# Side-chain swaps in a minibinder for a Swt1-like HEPN protein

The target is a Swt1-like HEPN domain-containing protein from Bacillota.

Target sequence: MSDYTYSLPFSNERFMKGIIMMLKKENKYDLANLLRGANVQVEKGTYSYYDGGWGRSNALAAYITFFVNPEYLDILDSEENKKTLDKICSGLIPPDVGFDIKSVSFNMDLTKDFELEDDLISDLENNVNSKAYKIMGELLPEDIRTKGYQMAEAYTYLYSVENSLRLFIEKVAKEKYGEAYFSHLTIPSSLQRTISGRQKNDESNKWLSVRGTELFYLDFKDLGAVIDNNWDIFKDYFPSQSFIISKLNDMAECRNKIAHNSYVDDIERNLMKTYYNVILRQISDSVDK

Starting binder: SSVEELVEESLEIILASEPGINDPAILERLVELVQRAVDRVGDPDERRLLERLHELARRMLEQGQAGIYASRKYLRVHAAVARSFVRYRRRARA

Backbone model:
């Protein structure tokens, strides 16, 4: 104890790698991802005990600074993250070094490039709205332009729910039946023919991308039918069969209006937003794992 | 105006513009503020960072000139970097 080294037995680079490893071990994956490529610096202070008697006798105060990507500094700089990193760093610093951590702080790494690459999803939303806005601004009455923006928002909710339902159905069915799950699902023969016909069409046009697994060849209402006809494997995710099926049918009616370029009003859009949130809450654990 | 004040004003433009910006005049102002910061900063590493921030602002201006909304990611990144830079400069002066 009186023979403290006052020197870390590893480089700052190895210390940072160790911190990342411990964050992942503690299931702090979001924080570990935000700190990817960061640098850590440890600054020695005065004796912690003699500065108000807060630390160990003869230990030095240590000030730990993470130099981070400018894009992430605001998100990283929280008391919760500082406490987590304080605990991790305290566990990694050998006791015979003689450091008592006084603070964890974040600063900007001037050498880091921030991302200039477009976010695909955000850019698709912008580009859809921007194309409609440009066309509407040159050719269309203001009322039609305003409704066009509202319809674009409604489409985002439907796209998200529809594809989340496909992934949810696949995940639940795979867990129950394995990789050959689709053959174990009860699928009306008319829907099986629809899937097969659409698959053949896409395969015959080899320049077209494949849509995905079998469920990607079904329409929104058909996904509801799959859940309905296989209720035994889905029942634990929803309060009742009538609860989920009635909501999916209501959304399918709104989806059909959007597919025919018919305006959905404020009441209908609010219904869709509410059902989007309720349905995603019910299935989110299975989709996210 | 100091370098950090110019960058902070660029941040304020973005924060005041929810849900987004498509007006080229506003985006021209954003570009102008960052350019003035680039012109005034002395440190080479700070200048390189501000030049990249200027490039981001110019990309948003090109979007507005094409009649589309500035990328939400570009706005978010600009705001985050601007906030970080202002904080960094104030800390360096303390």

All structures and binding effects here are predictions from modelled interfaces, not measurements.

## E46L + Y69M + Y74F + V77L

Is the starting binder improved by E46L + Y69M + Y74F + V77L? It appears not; predicted binding worsens. Binder E46 and Y69 only graze the target, while Y74 rests against target D118, and V77 against target E71 and F114. The variant cannot be placed reliably, so no single swap takes the blame. The starting binder remains our working design.

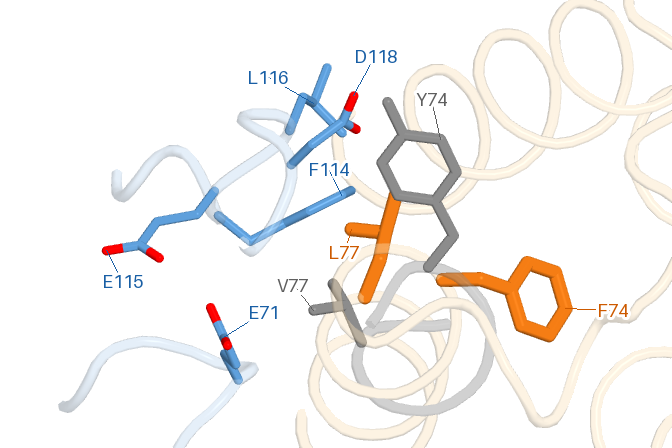
V77L and Y74F overlaid on the earlier pose, with old side chains gray, new ones orange, and target E71, F114, E115, L116 and D118 blue. In every panel, a dashed line is a polar contact in that particular model; the text follows the consensus of the predictions, so the two can differ.

## V81I

Is V81I beneficial, detrimental or neutral? Detrimental, by prediction. On binder helix 4, V81 fits against target P70 and F114. Isoleucine adds just a methylene, yet no dependable binding arrangement emerges, suggesting that space here is tight.

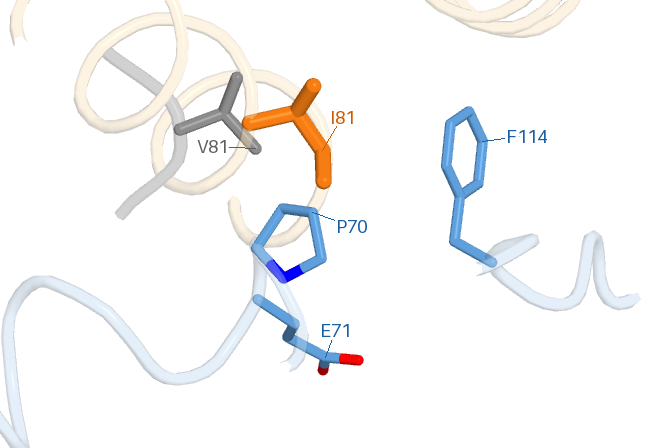
V81I beside target P70, E71 and F114.

## R76E + R87L

Would the binder bind better or worse after R76E + R87L? Worse, the prediction says. On helix 4, binder R76 has no steady partner, but R87 forms a salt bridge with target D77 and a hydrogen bond to the target's F106 backbone. Leucine's side chain can do neither, a plausible cost, though the variant's placement is uncertain and R76E may contribute.

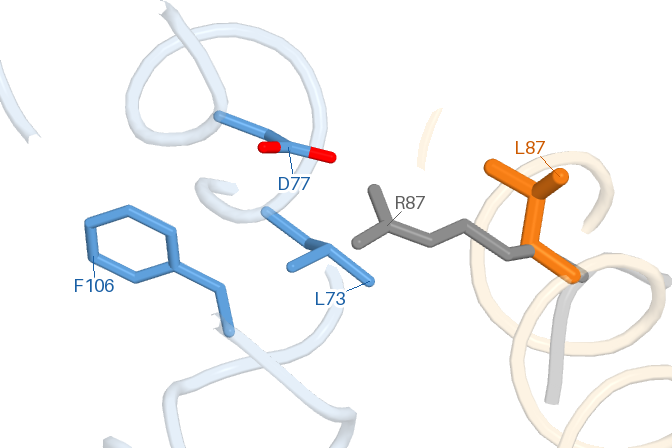
R87L overlaid on the earlier pose, near target L73, D77 and F106.

## I68R

Does I68R improve the binder? It appears so; predicted binding strengthens. The binder's loop residue I68 brushes target N127 and K131, while the arginine finds no lasting partner. Elsewhere, binder R87 and R91 gain salt bridges to target D74 and D77 respectively, and binder V77 loses touch with target E71. The benefit may be indirect, since local contacts do not explain it. I68R enters the working design.

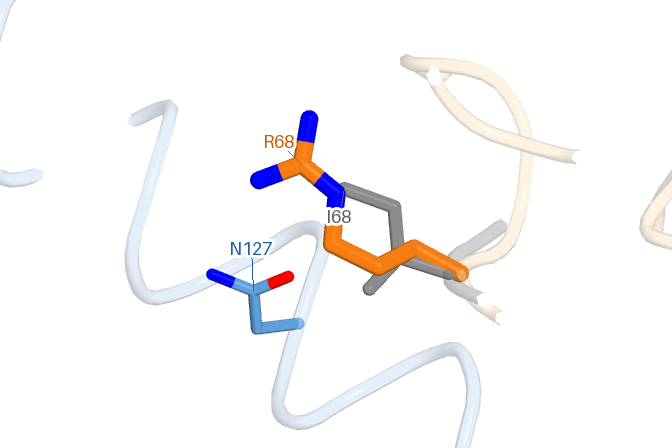
I68R near target N127, with the old binder overlaid on the new pose.

## R83K

Would you call R83K helpful, harmful or neutral? Harmful to this design, as modelled. On binder helix 4, arginine and lysine both lie against target D74 and form a salt bridge with it. Binder L49, however, loses contact with target F114, so the cost may lie in packing elsewhere. We keep R83.

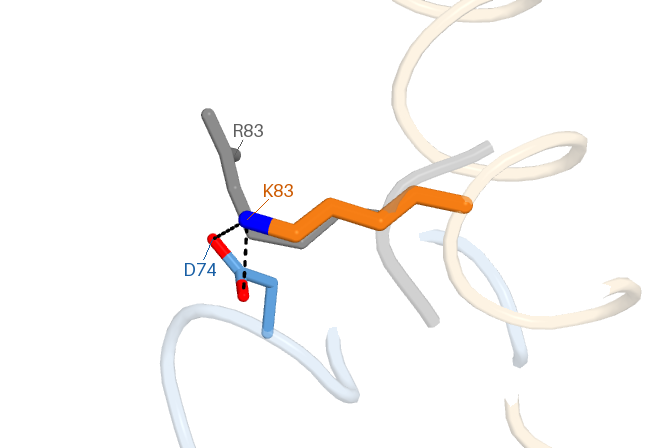
R83K beside target D74.

## R68E + K73R

Should we expect better or worse binding after R68E + K73R? Worse, apparently. Binder R68 has no steady contact, whereas K73, on helix 4, pairs with target E71 and hydrogen-bonds to the target's E115 backbone. The variant has no clear docking position. Glutamate might be repelled by this acidic surface, or arginine might fit poorly in lysine's place; we cannot separate the two.

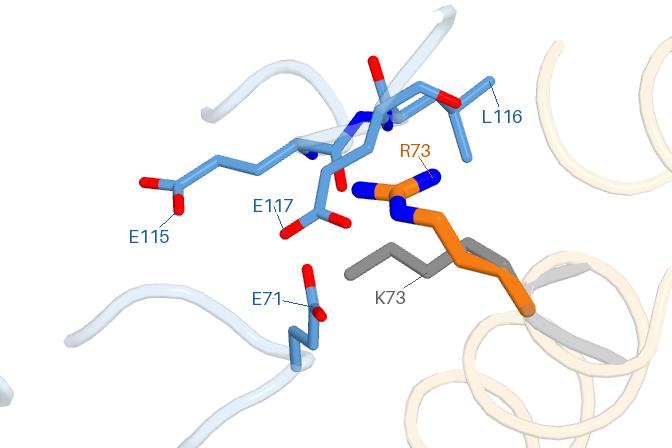
K73R overlaid on the earlier pose, near target E71, E115, L116 and E117.

## S84G

Is the working design improved by S84G? It appears not; computed binding weakens. S84, on binder helix 4, hydrogen-bonds to the backbone of target P70 and nestles against target P70, L73 and M108. Glycine only skims that patch. Binder R52 gains contacts with target D113 and L116, but in this setting they seem not to make up for the missing serine.

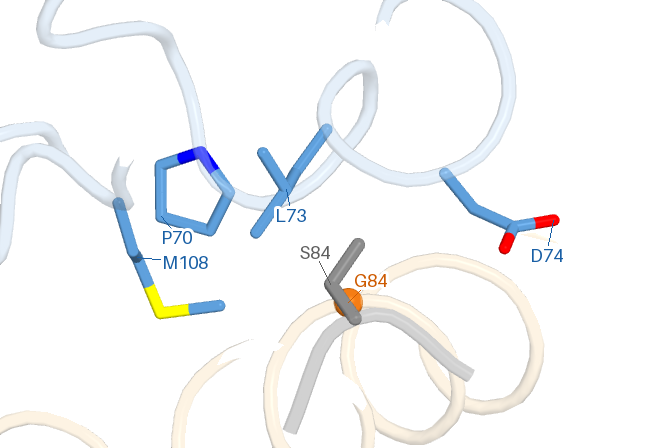
S84G among target P70, L73, D74 and M108.

## K73M

Is K73M a gain, a loss or neither? A large predicted loss. Methionine resembles lysine in shape but lacks the charged amino group that ties binder K73 to target E71 and the E115 backbone. No trustworthy complex emerges, which suggests that a long side chain alone is not enough here.

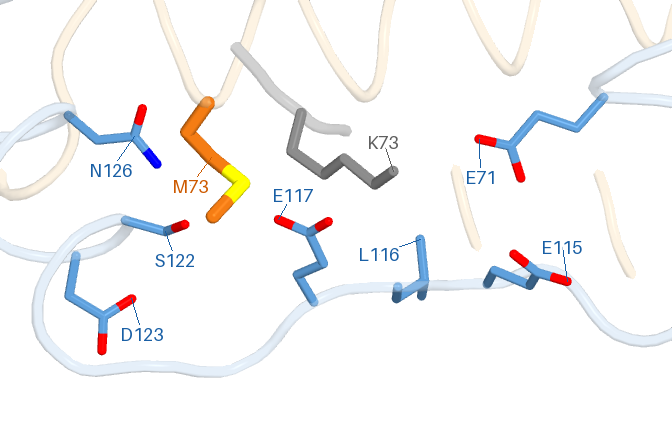
K73M overlaid on the earlier pose, with target residues including E71, E115, E117 and D123.

## L56I + V81I + S84R + Y88R

Would binding be better or worse with L56I + V81I + S84R + Y88R? Far worse, by prediction. All four binder positions meet nonpolar target side chains: L56 touches F114 and L116, V81 touches P70 and F114, S84 touches P70, L73 and M108, and Y88 touches M108 and L110. Bulky, charged arginines probably suit this surface poorly, and V81I is already unfavorable alone. Without a reliable structure, their shares remain unknown.

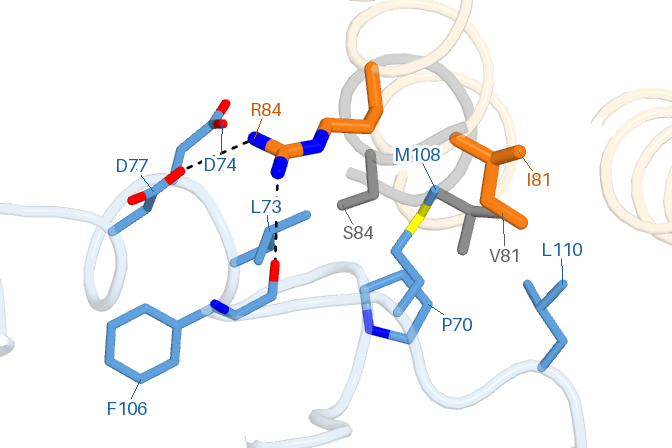
S84R and V81I with target residues including P70, L73, M108 and L110.

## A80N + S84G

Does A80N + S84G make a better binder? It appears so in the prediction. On helix 4, binder N80 leans on target E71 as alanine does, while G84 again gives up serine's hydrogen bond. Binder L49 gains contact with target P70, and binder V81 with target E71. Meanwhile, binder R52 loses hydrogen bonds to the target backbone at L110 and K112, and binder R83 loses its salt bridge to target D74.

Since S84G alone is unfavorable, asparagine makes the difference when glycine is present, perhaps by letting the helices settle differently. Both swaps carry forward.

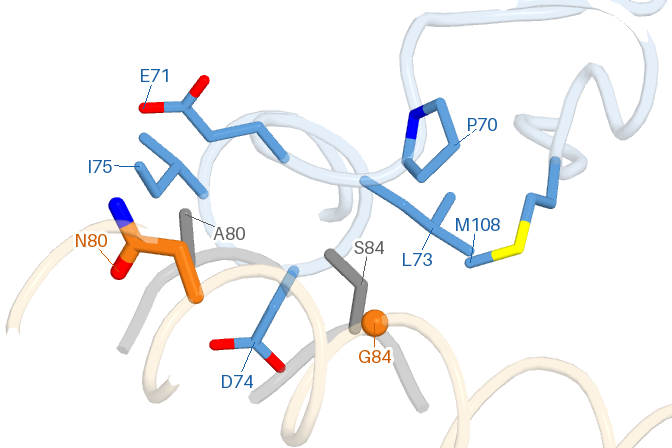
S84G and A80N with target P70, E71, L73, D74, I75 and M108.

## E62A

Is E62A beneficial, detrimental or neutral? Neutral; predicted binding is about the same. Neither glutamate nor alanine at this spot on binder helix 3 holds a target contact, which probably explains the indifference. The working design keeps E62.

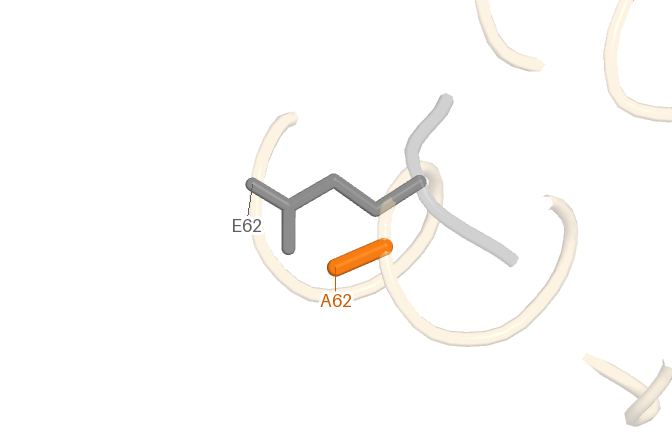
E62A, with no target residue close enough to draw.

## R68W + R83K

Would the binder fare better or worse after R68W + R83K? Far worse, as computed. Beforehand, binder R68 has no stable partner and R83 rests on target D74; afterward, the binder's position is unresolved. Tryptophan removes a charge and puts a large ring in the loop, which may hurt, but this variant does not isolate it.

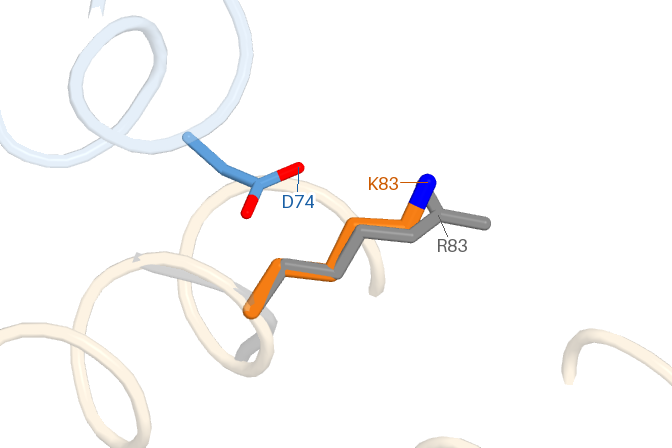
R83K overlaid on the earlier pose, beside target D74.

## L49I + R59K + Y88H + R91K

Is the binder improved by L49I + R59K + Y88H + R91K? It appears not; predicted binding falls sharply. On helix 3, binder L49 meets target P70 and F114, and R59 meets target L116. On helix 4, binder Y88 covers target M108 and L110, while R91 engages target D77 and the F106 backbone. The variant finds no convincing fit, perhaps because even modest swaps add up when they reshape so much of an interface.

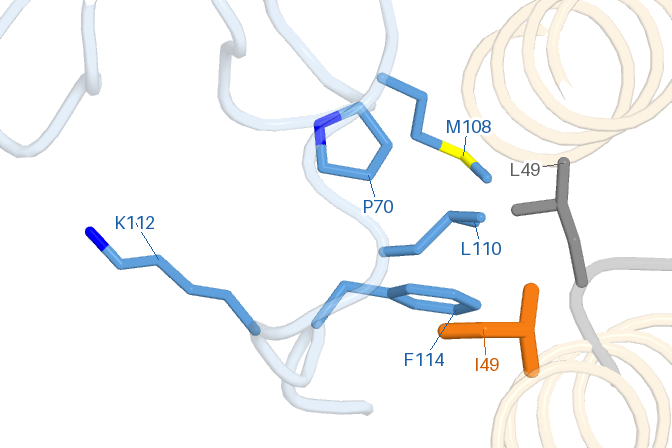
L49I among target P70, M108, L110, K112 and F114.

## L53E

Does L53E help, hurt or change nothing? It is predicted to hurt greatly. L53, on binder helix 3, only lightly touches target F114, yet with glutamate the complex cannot be modelled with confidence. A likely reason is the cost of putting a charge beside an aromatic ring in a nonpolar patch.

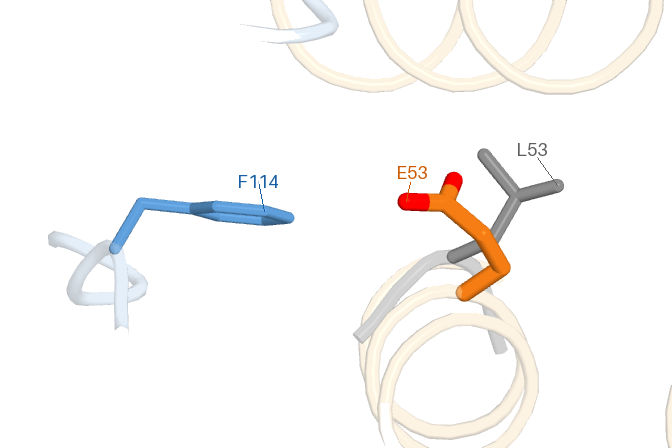
L53E beside target F114.

## R83K alongside N80 and G84

Would the present working design bind better or worse after R83K? Better, the prediction says. Both binder side chains lie against target D74, so the contacts do not explain the gain. The same swap is unfavorable before A80N + S84G, showing that its computed effect depends on its neighbors. K83 carries forward.

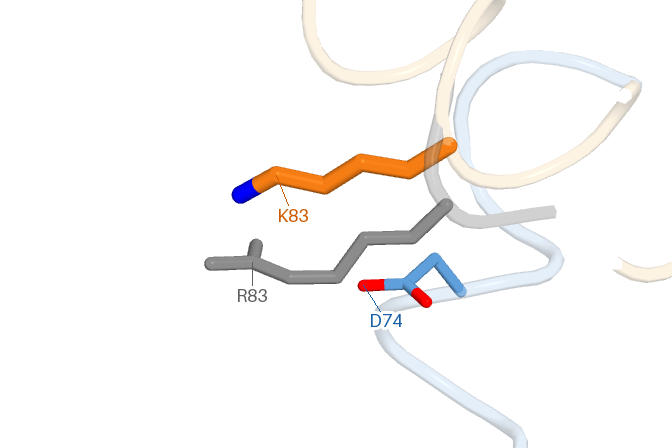
R83K next to target D74.

## V7L + L15E + D45P + R91K

Does V7L + L15E + D45P + R91K improve the binder? It appears so; modelled binding strengthens. Binder positions 7 and 15, on helix 1, hold no target contact before or after. P45, on helix 3, touches target L110 as aspartate does, and its nonpolar ring may suit leucine better. Binder K91 keeps the salt bridge to target D77, dropping both arginine's hydrogen bond to the target's F106 backbone and its close approach to the like-charged target K82.

Elsewhere, binder F85 gains contact with target M108, binder R48 loses a hydrogen bond to the target's L110 backbone, and binder V81 leaves target P70. No swap earns individual credit, and all four carry forward.

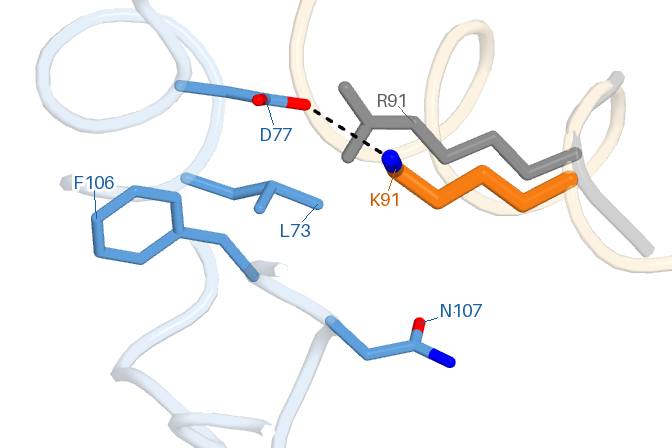
R91K with target L73, D77, F106 and N107.

## Y74L + N80A

Is Y74L + N80A beneficial, detrimental or neutral? Detrimental, as predicted. Binder Y74 lies along target L116, E117 and D118, hydrogen-bonding to the L116 and D118 backbones; leucine retains only the packing against D118. Binder A80 still touches target E71. A new salt bridge from binder R59 to target E117, and renewed contact between binder V81 and target P70, apparently fall short. Losing tyrosine's bonds is a plausible cause, but so is separating binder G84 from N80. Neither swap is kept.

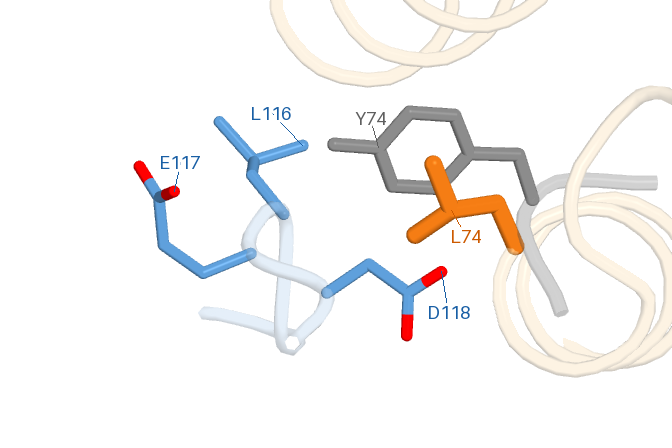
Y74L beside target L116, E117 and D118.

## The resulting design

The best design carries V7L + L15E + D45P + I68R + A80N + R83K + S84G + R91K. It is predicted to bind far better than the start, with a confidently modelled interface.

Final sequence: SSVEELLEESLEIIEASEPGINDPAILERLVELVQRAVDRVGDPPERRLLERLHELARRMLEQGQAGRYASRKYLRVHANVAKGFVRYRRKARA

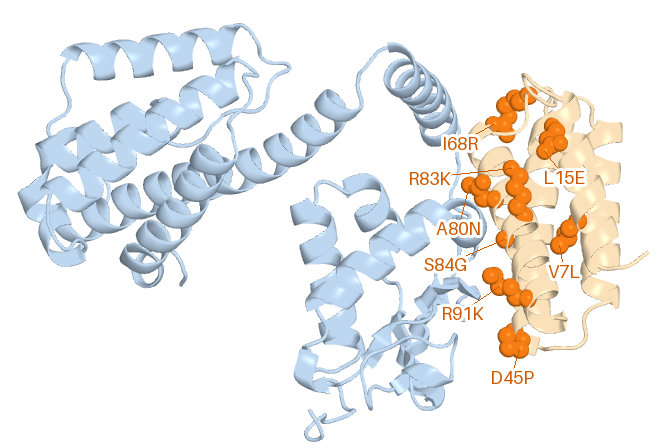
The final complex, with the target pale blue, the binder pale orange, and side chains that differ from the start as orange spheres.

What, then, does this target want? The predictions favor a nonpolar center on binder helices 3 and 4, where L49, L53, L56, V77, V81, F85 and Y88 cover target P70, M108, L110, F114 and L116. Around it, they favor positive side chains facing acidic ones: binder R52 by target D113, and binder K83, R87 and K91 along target D74 and D77. Binder K73 and Y74 supply hydrogen bonds to the backbone of the target loop from L116 to D118.

On the binder, they also favor arginine at 68, glycine at 84 when paired with asparagine at 80, and lysine at 83 once that pair is present. They argue against a negative charge at 53, isoleucine at 81 and methionine at 73, and, less certainly, against giving up Y74 or R87 or pushing arginines into the nonpolar center.